# Editing a nanobody against an antibiotic biosynthesis monooxygenase

The target is a bacterial antibiotic biosynthesis monooxygenase, or possibly one domain of it.

Target sequence: MFAVIYRFKLKPQQEKSYQQYWRTIVNYFVKHRGAMGCCLHKGEDGLWLAYSRWPDKATRDAAWPGGQAPNENLPIEIKETIRKMQAIRQENQDLEQYDELCFDVVEDLLNFVDA

The site includes a target helix carrying I82, R83, M85, Q86, R89 and Q90, followed by an acidic loop from Q93 to E100. Nearby lie helical R60 and D61, a loop containing W64 to G67, and Y6 on a strand.

The binder is a 126-residue nanobody with binding loops CDR1, CDR2 and CDR3, numbered sequentially rather than by an antibody scheme.

Starting binder: QVQLVESGGGPVEAGGSLRLSCAASGRINSNYALAWFRQAPGKEREFLSVLHLGSGTTSIADSVKGRFTMSRDPAKITVYLQMNGLKPEDTAVYYCAALPSVGGYLSTEESDYKDWGQGTQVTVSS

The predicted pose of the binder on its target:
Amino acid sequence: MFAVIYRFKLKPQQEKSYQQYWRTIVNYFVKHRGAMGCCLHKGEDGLWLAYSRWPDKATRDAAWPGGQAPNENLPIEIKETIRKMQAIRQENQDLEQYDELCFDVVEDLLNFVDA
Amino acid sequence: QVQLVESGGGPVEAGGSLRLSCAASGRINSNYALAWFRQAPGKEREFLSVLHLGSGTTSIADSVKGRFTMSRDPAKITVYLQMNGLKPEDTAVYYCAALPSVGGYLSTEESDYKDWGQGTQVTVSS
């Protein structure tokens, strides 16, 4: 398994909306693009962390289309959600920026509990 | 707060090659994509290629596939556009643009890019 970790800061008025957009994106990619899910965390000092899982790096890289081929493109609702998240990112360019981190999962000792 | 500086343009004979560079600085990181566009006189900007700084994945426009290749310097936030088999039709101002990516998303749409370089002129003579 392959993990990608995103870190970001949000302004208080952005938190509810960004969480809803993140949920929309994760649900789509789990259902349609091979993603295994995401845990979204709010830490101290306004830092947020998203822990996402994929079967492997190749599956993650193939899931994000950049072309204009119809079968490679995202539904309009998903593209619009991405654009709203990008607008928040651009609004927050004056805040601390973090690299994505990528890892191979060596051992998984989490207990899965179905919601 | 993202700054983009293109270089490497200039005159070149048809059939020749050029390598363009885009140096990025400021508040940019591996959660960004960098793209190349071009604009010929009297035409709209045309998407050429995009690279995700985190994953290294790329997308390239069909019109230049096989002739143009996008790459990056792993030690710096610099991307390149290698242009081979140049034609007079490739004469244009070439622009670098930056997009804060969501996940690994790569966009081919000009309107999604908010940070742009000043451009570098490529002139292909017969």

All complexes are modelled, so structures and binding outcomes alike are predictions rather than measurements. Each variant is compared with its parent, the best design so far, and every edit is in the binder.

## 1. T57L and G103N

T57 in CDR2 rests against target D61, while G103 in CDR3 grazes target Y6, R60, W64 and E100. Will T57L with G103N let the binder engage the target more strongly?

No, predicted binding is far weaker. The binder cannot be placed reliably, so there are no contacts to explain the loss, and either edit could be responsible.

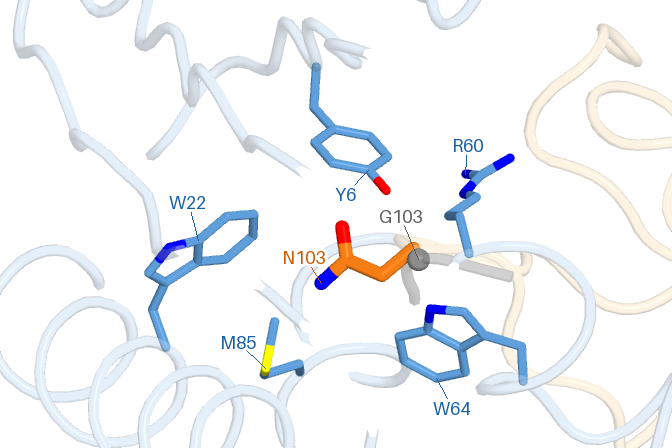
G103N near target Y6, R60 and W64, with the old side chain gray, the new one orange and target residues blue. These views use one predicted model apiece and draw its polar contacts as dashes; the text follows the consensus of the predictions, so the two can differ.

## 2. S30F and G103D

S30 in CDR1 hydrogen-bonds to target D99 and the E100 backbone, and G103 lies near target W64. True or false: S30F with G103D would cost the binder some binding.

True, and the predicted loss is large. No dependable binding arrangement emerges. Phenylalanine lacks serine's hydroxyl, and aspartate adds charge where there was no side chain, so either could be harmful.

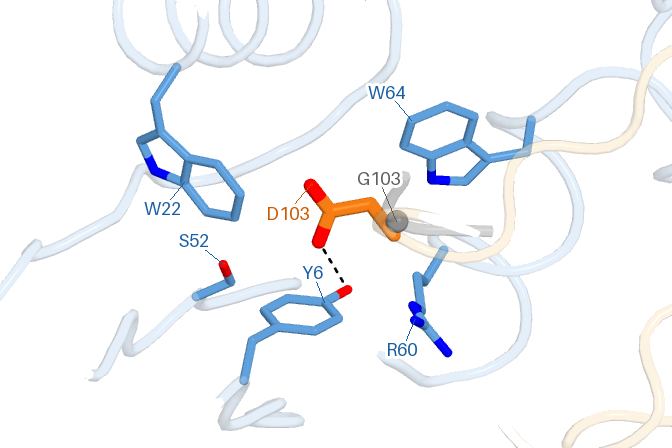
G103D beside target Y6, W22, R60 and W64.

## 3. L99I

L99 in CDR3 leans on Q86 of the target helix. Is L99I predicted to strengthen or weaken binding?

It is predicted to strengthen it, and this variant becomes the parent. I99 still meets target Q86, while binder S59 gains a hydrogen bond to the target's G66 backbone and binder D112 settles against target R83. Isoleucine branches closer to the backbone than leucine, which may steady CDR3 in a useful shape.

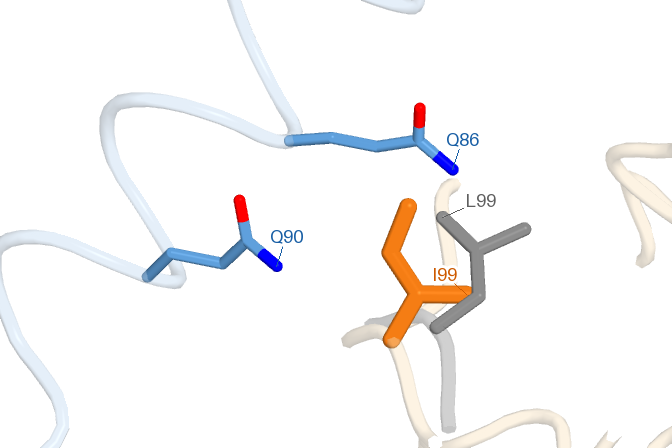
L99I beside target Q86 and Q90.

## 4. G103E

Binder G103 only brushes target Y6, R60, W64 and E100. Is G103E affinity-enhancing, affinity-reducing or affinity-neutral?

It is computed to be strongly affinity-reducing. E103 contacts and hydrogen-bonds with target Y6 and W64, but binder N29, T57 and S59 lose interactions with target D99, D61 and G66, respectively. Every variant replacing this glycine so far does badly, suggesting that its small size or backbone freedom lets the other loops seat properly.

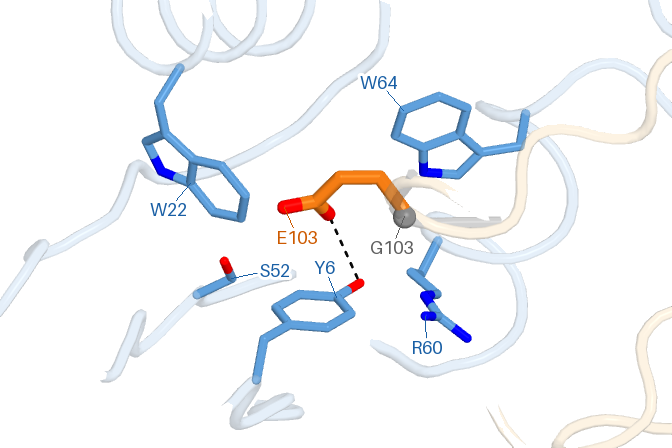
G103E among target Y6, W22, R60 and W64.

## 5. P100H

P100 in CDR3 sits against target R89 and Q90, and its backbone hydrogen-bonds to target Q86. In which direction does P100H push binding?

Downward, by prediction. H100 keeps contact with target R89 and hydrogen-bonds to target Q97, but gives up Q86 and Q90. Binder N31 and Y32 also lose hydrogen bonds. Proline's compact, rigid ring probably fits the helix better.

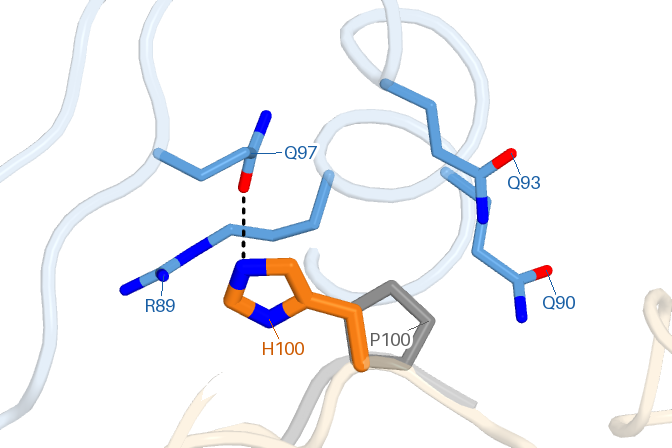
P100H with target R89, Q90, Q93 and Q97.

## 6. S55Q and I99R

S55 in CDR2 skims target K57, R60, D61 and E100, while I99 contacts target Q86. Will S55Q with I99R tighten the binder's hold?

No, the modelled hold is much weaker. Q55 remains peripheral. R99 keeps the contact with target Q86 and hydrogen-bonds to its backbone, but binder N29 and S30 lose their bonds to the target's Y98 and E100 backbone. The long arginine may displace the binder, though its effect is not isolated.

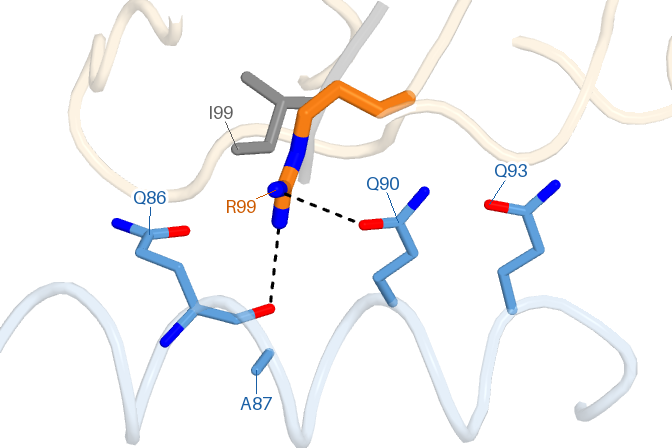
I99R near target Q86, A87, Q90 and Q93.

## 7. A98L and Y105I

In CDR3, A98 has no lasting target contact, whereas Y105 nestles among target W64, L74 and I82. True or false: A98L with Y105I would sacrifice binding.

True, predicted binding falls steeply. I105 touches target P65 and I82 but misses W64 and L74, and L98 hardly reaches the target. This hydrophobic patch may need a broad aromatic ring, although extra bulk at binder position 98 could also disturb CDR3.

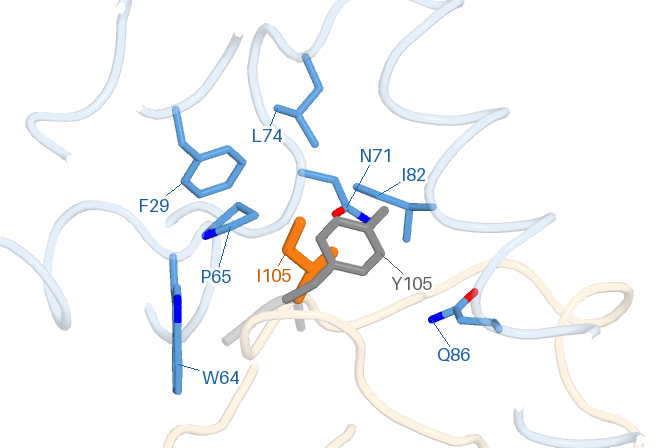
Y105I with target W64, P65, L74 and I82.

## 8. Y113G

Y113 in CDR3 makes only glancing contact with target Q90. Should Y113G be expected to strengthen or weaken binding?

It is expected to weaken it greatly. G113 has no stable target contact, and CDR1 shifts: binder N29 trades its bond to the target's Y98 backbone for bonds to L95 and E96, while binder R27 and N31 lose hydrogen bonds. The tyrosine plausibly supports the binder's own loop structure.

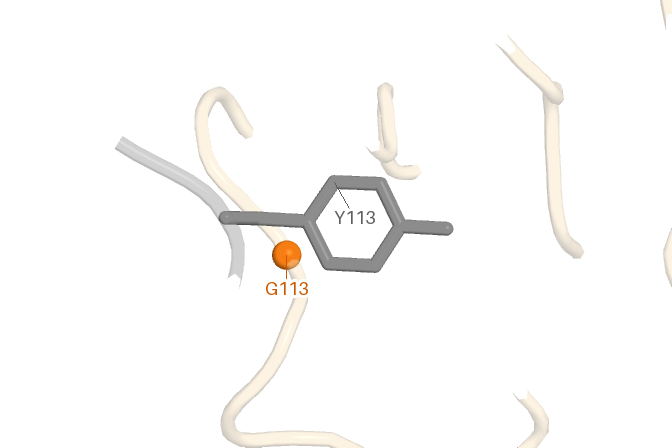
Y113G, with no target residue close enough to be drawn.

## 9. G104N and L106I

In CDR3, G104 lightly touches target R60 and W64, and L106 lies against target G66. Does G104N with L106I enhance affinity, reduce it or leave it unchanged?

It reduces predicted affinity. N104 presses on target W64 and I106 moves to target P70, while binder N29 and S30 lose contact with target D99. A changed fit at one target loop may pull CDR1 from the other, with either edit responsible.

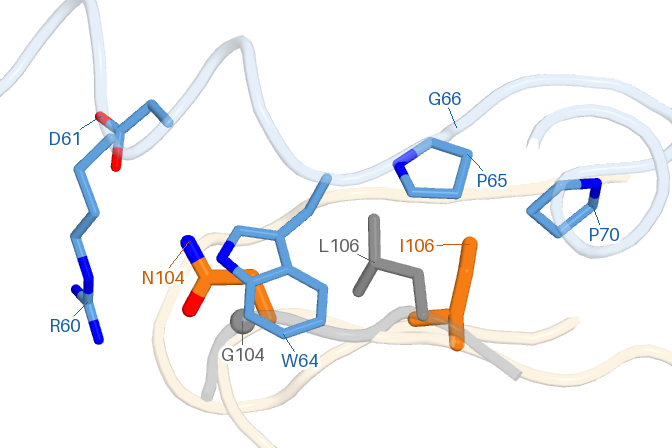
G104N and L106I near target W64, G66 and P70.

## 10. I99P and L106P

Binder I99 and L106 contact target Q86 and G66, respectively. Which way does I99P with L106P push binding?

Sharply downward in the prediction, with no trustworthy placement of the binder. Proline restricts the backbone and removes its amide hydrogen, so either edit might distort CDR3.

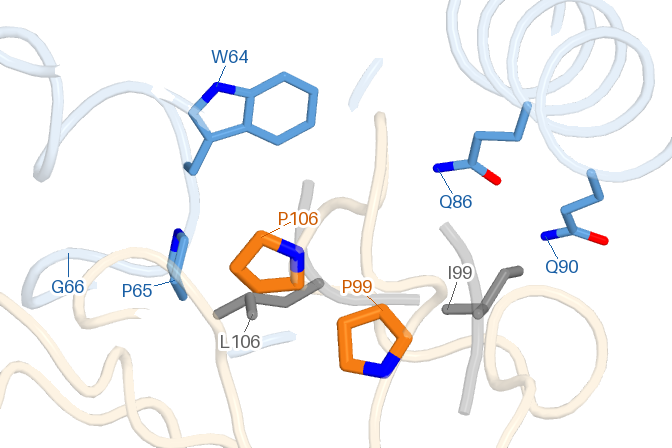
I99P and L106P with target W64, G66, Q86 and Q90.

## 11. P100Y

Binder P100 meets the target helix at Q86, R89 and Q90. Will P100Y make the binder engage more strongly?

No, it is predicted to engage far less strongly. Y100 hydrogen-bonds to target R89 and, through its backbone, Q90. However, binder N31 loses its bond to R89, and binder S30 loses contacts with target D99 and E100. As with histidine, replacing proline with an aromatic residue seems to gain local bonds at CDR1's expense.

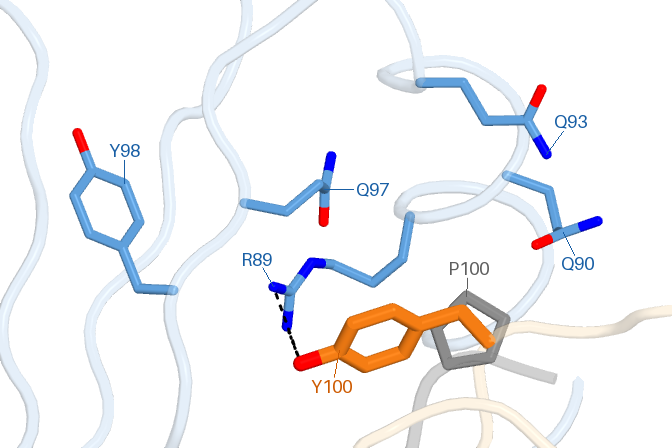
P100Y beside target R89, Q90, Q97 and Y98.

## 12. I99K and L106F

Binder I99 rests on target Q86, and binder L106 on target G66. True or false: I99K with L106F would give up some binding.

True, computed binding drops a long way, and the complex is too uncertain to show why. Lysine's length and charge might trouble position 99, as arginine's may have, but the bulkier phenylalanine could also matter.

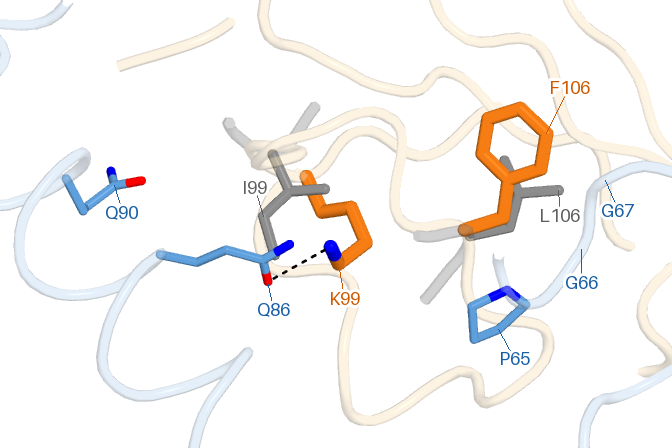
I99K and L106F near target P65, G66, Q86 and Q90.

## 13. H52N and T108N

H52 in CDR2 just reaches target R60 and E100, while T108 in CDR3 makes no persistent target contact. Does H52N with T108N strengthen or weaken predicted binding?

It weakens predicted binding. Neither asparagine engages the target steadily, binder T57 leaves target D61, and binder S59 loses its bond to target G66. The histidine may help position CDR2, though the edits cannot be separated.

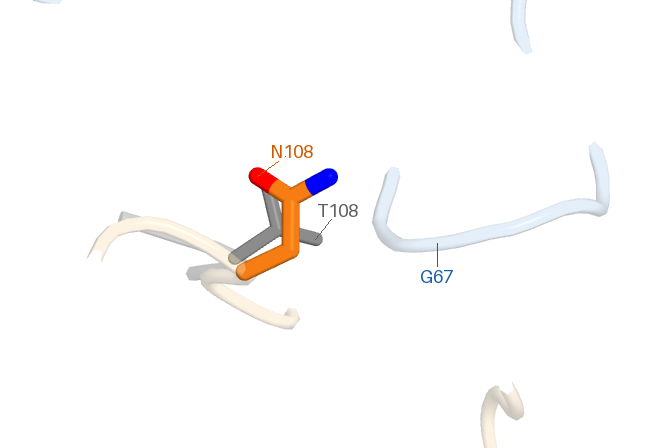
T108N with target G67.

## 14. N29S and G54S

N29 in CDR1 hydrogen-bonds to the target's Y98 backbone and touches D99, while G54 in CDR2 grazes target E100. Is N29S with G54S affinity-enhancing, affinity-reducing or affinity-neutral?

It is predicted to be affinity-enhancing, and this variant becomes the parent. S29 keeps the backbone bond and fits against target Q97, Y98 and D99. S54 contacts and hydrogen-bonds to target E100. Binder Y32 also reaches target Q97, although binder S30 loses a bond to target D99 and binder V102 leaves target Q86. Small hydroxyl side chains probably suit this acidic loop by donating hydrogen bonds without crowding it, but neither edit is tested alone.

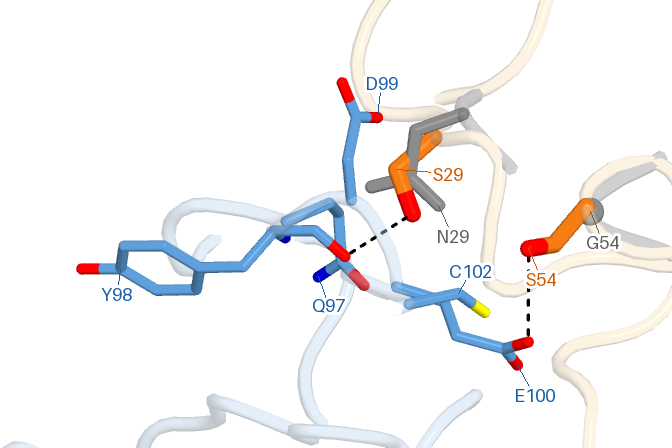
N29S and G54S beside target Q97, Y98, D99 and E100.

## 15. T58V and D115T

T58 in CDR2 brushes target G66 and G67, and D115 in CDR3 hydrogen-bonds to target Q93. In which direction does T58V with D115T move binding?

Nowhere much: predicted binding stays about the same, and the parent is kept. V58 has no steady contact and T115 only skims target Q93, while the backbone of binder K114 gains a bond to target Q90. That gain may offset the losses, or the original contacts may contribute little.

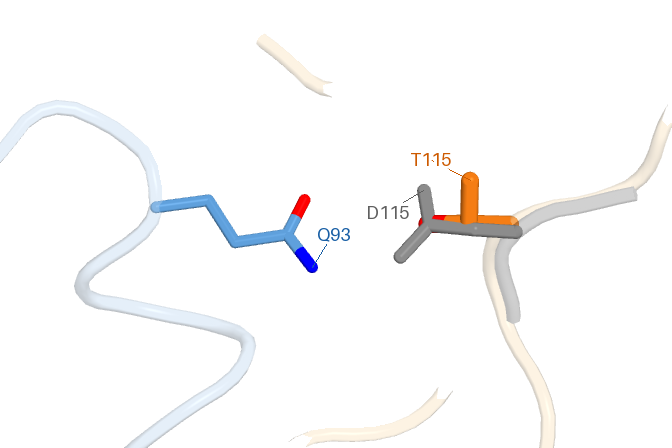
D115T beside target Q93.

## What this target wants from a binder

The best design carries L99I, N29S and G54S. It is predicted to bind far better than the starting nanobody, with a confidently modelled interface.

Final binder: QVQLVESGGGPVEAGGSLRLSCAASGRISSNYALAWFRQAPGKEREFLSVLHLSSGTTSIADSVKGRFTMSRDPAKITVYLQMNGLKPEDTAVYYCAAIPSVGGYLSTEESDYKDWGQGTQVTVSS

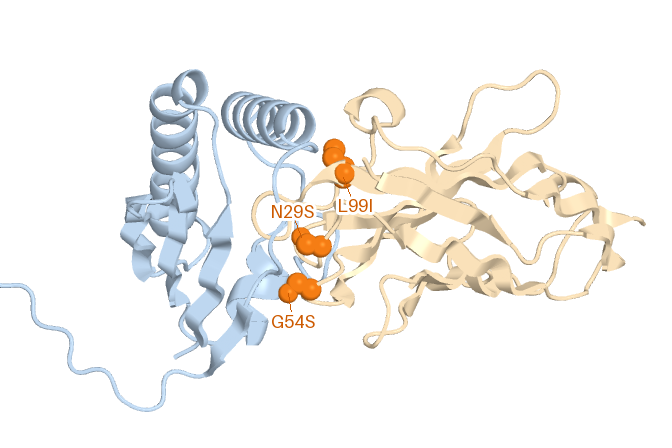
The whole final complex, with the target pale blue, the binder pale orange and side chains that differ from the start as orange spheres.

The predictions favor a binder that holds the target's helix and acidic loop together. Along the helix, they favor compact nonpolar CDR3 residues: I99 on target Q86, P100 on target R89 and Q90, and V102 on target I82 and M85. The best design also keeps aromatic Y105 on the target's W64, L74 and I82 patch, L106 on target G66, and a salt bridge from D112 to target R83, though V102 and D112 are never varied.

At the acidic loop, the predictions favor small hydrogen-bonding residues, namely binder S29, S30 and S54. They also favor keeping binder G103 and Y113, despite how little these touch the target.

They disfavor histidine or tyrosine at binder position 100. Paired edits also caution, less conclusively, against long basic residues or proline at 99 and against replacing Y105 or L106. Above all, new CDR3 contacts tend not to improve predicted binding when they cost CDR1 part of its grip on the acidic loop.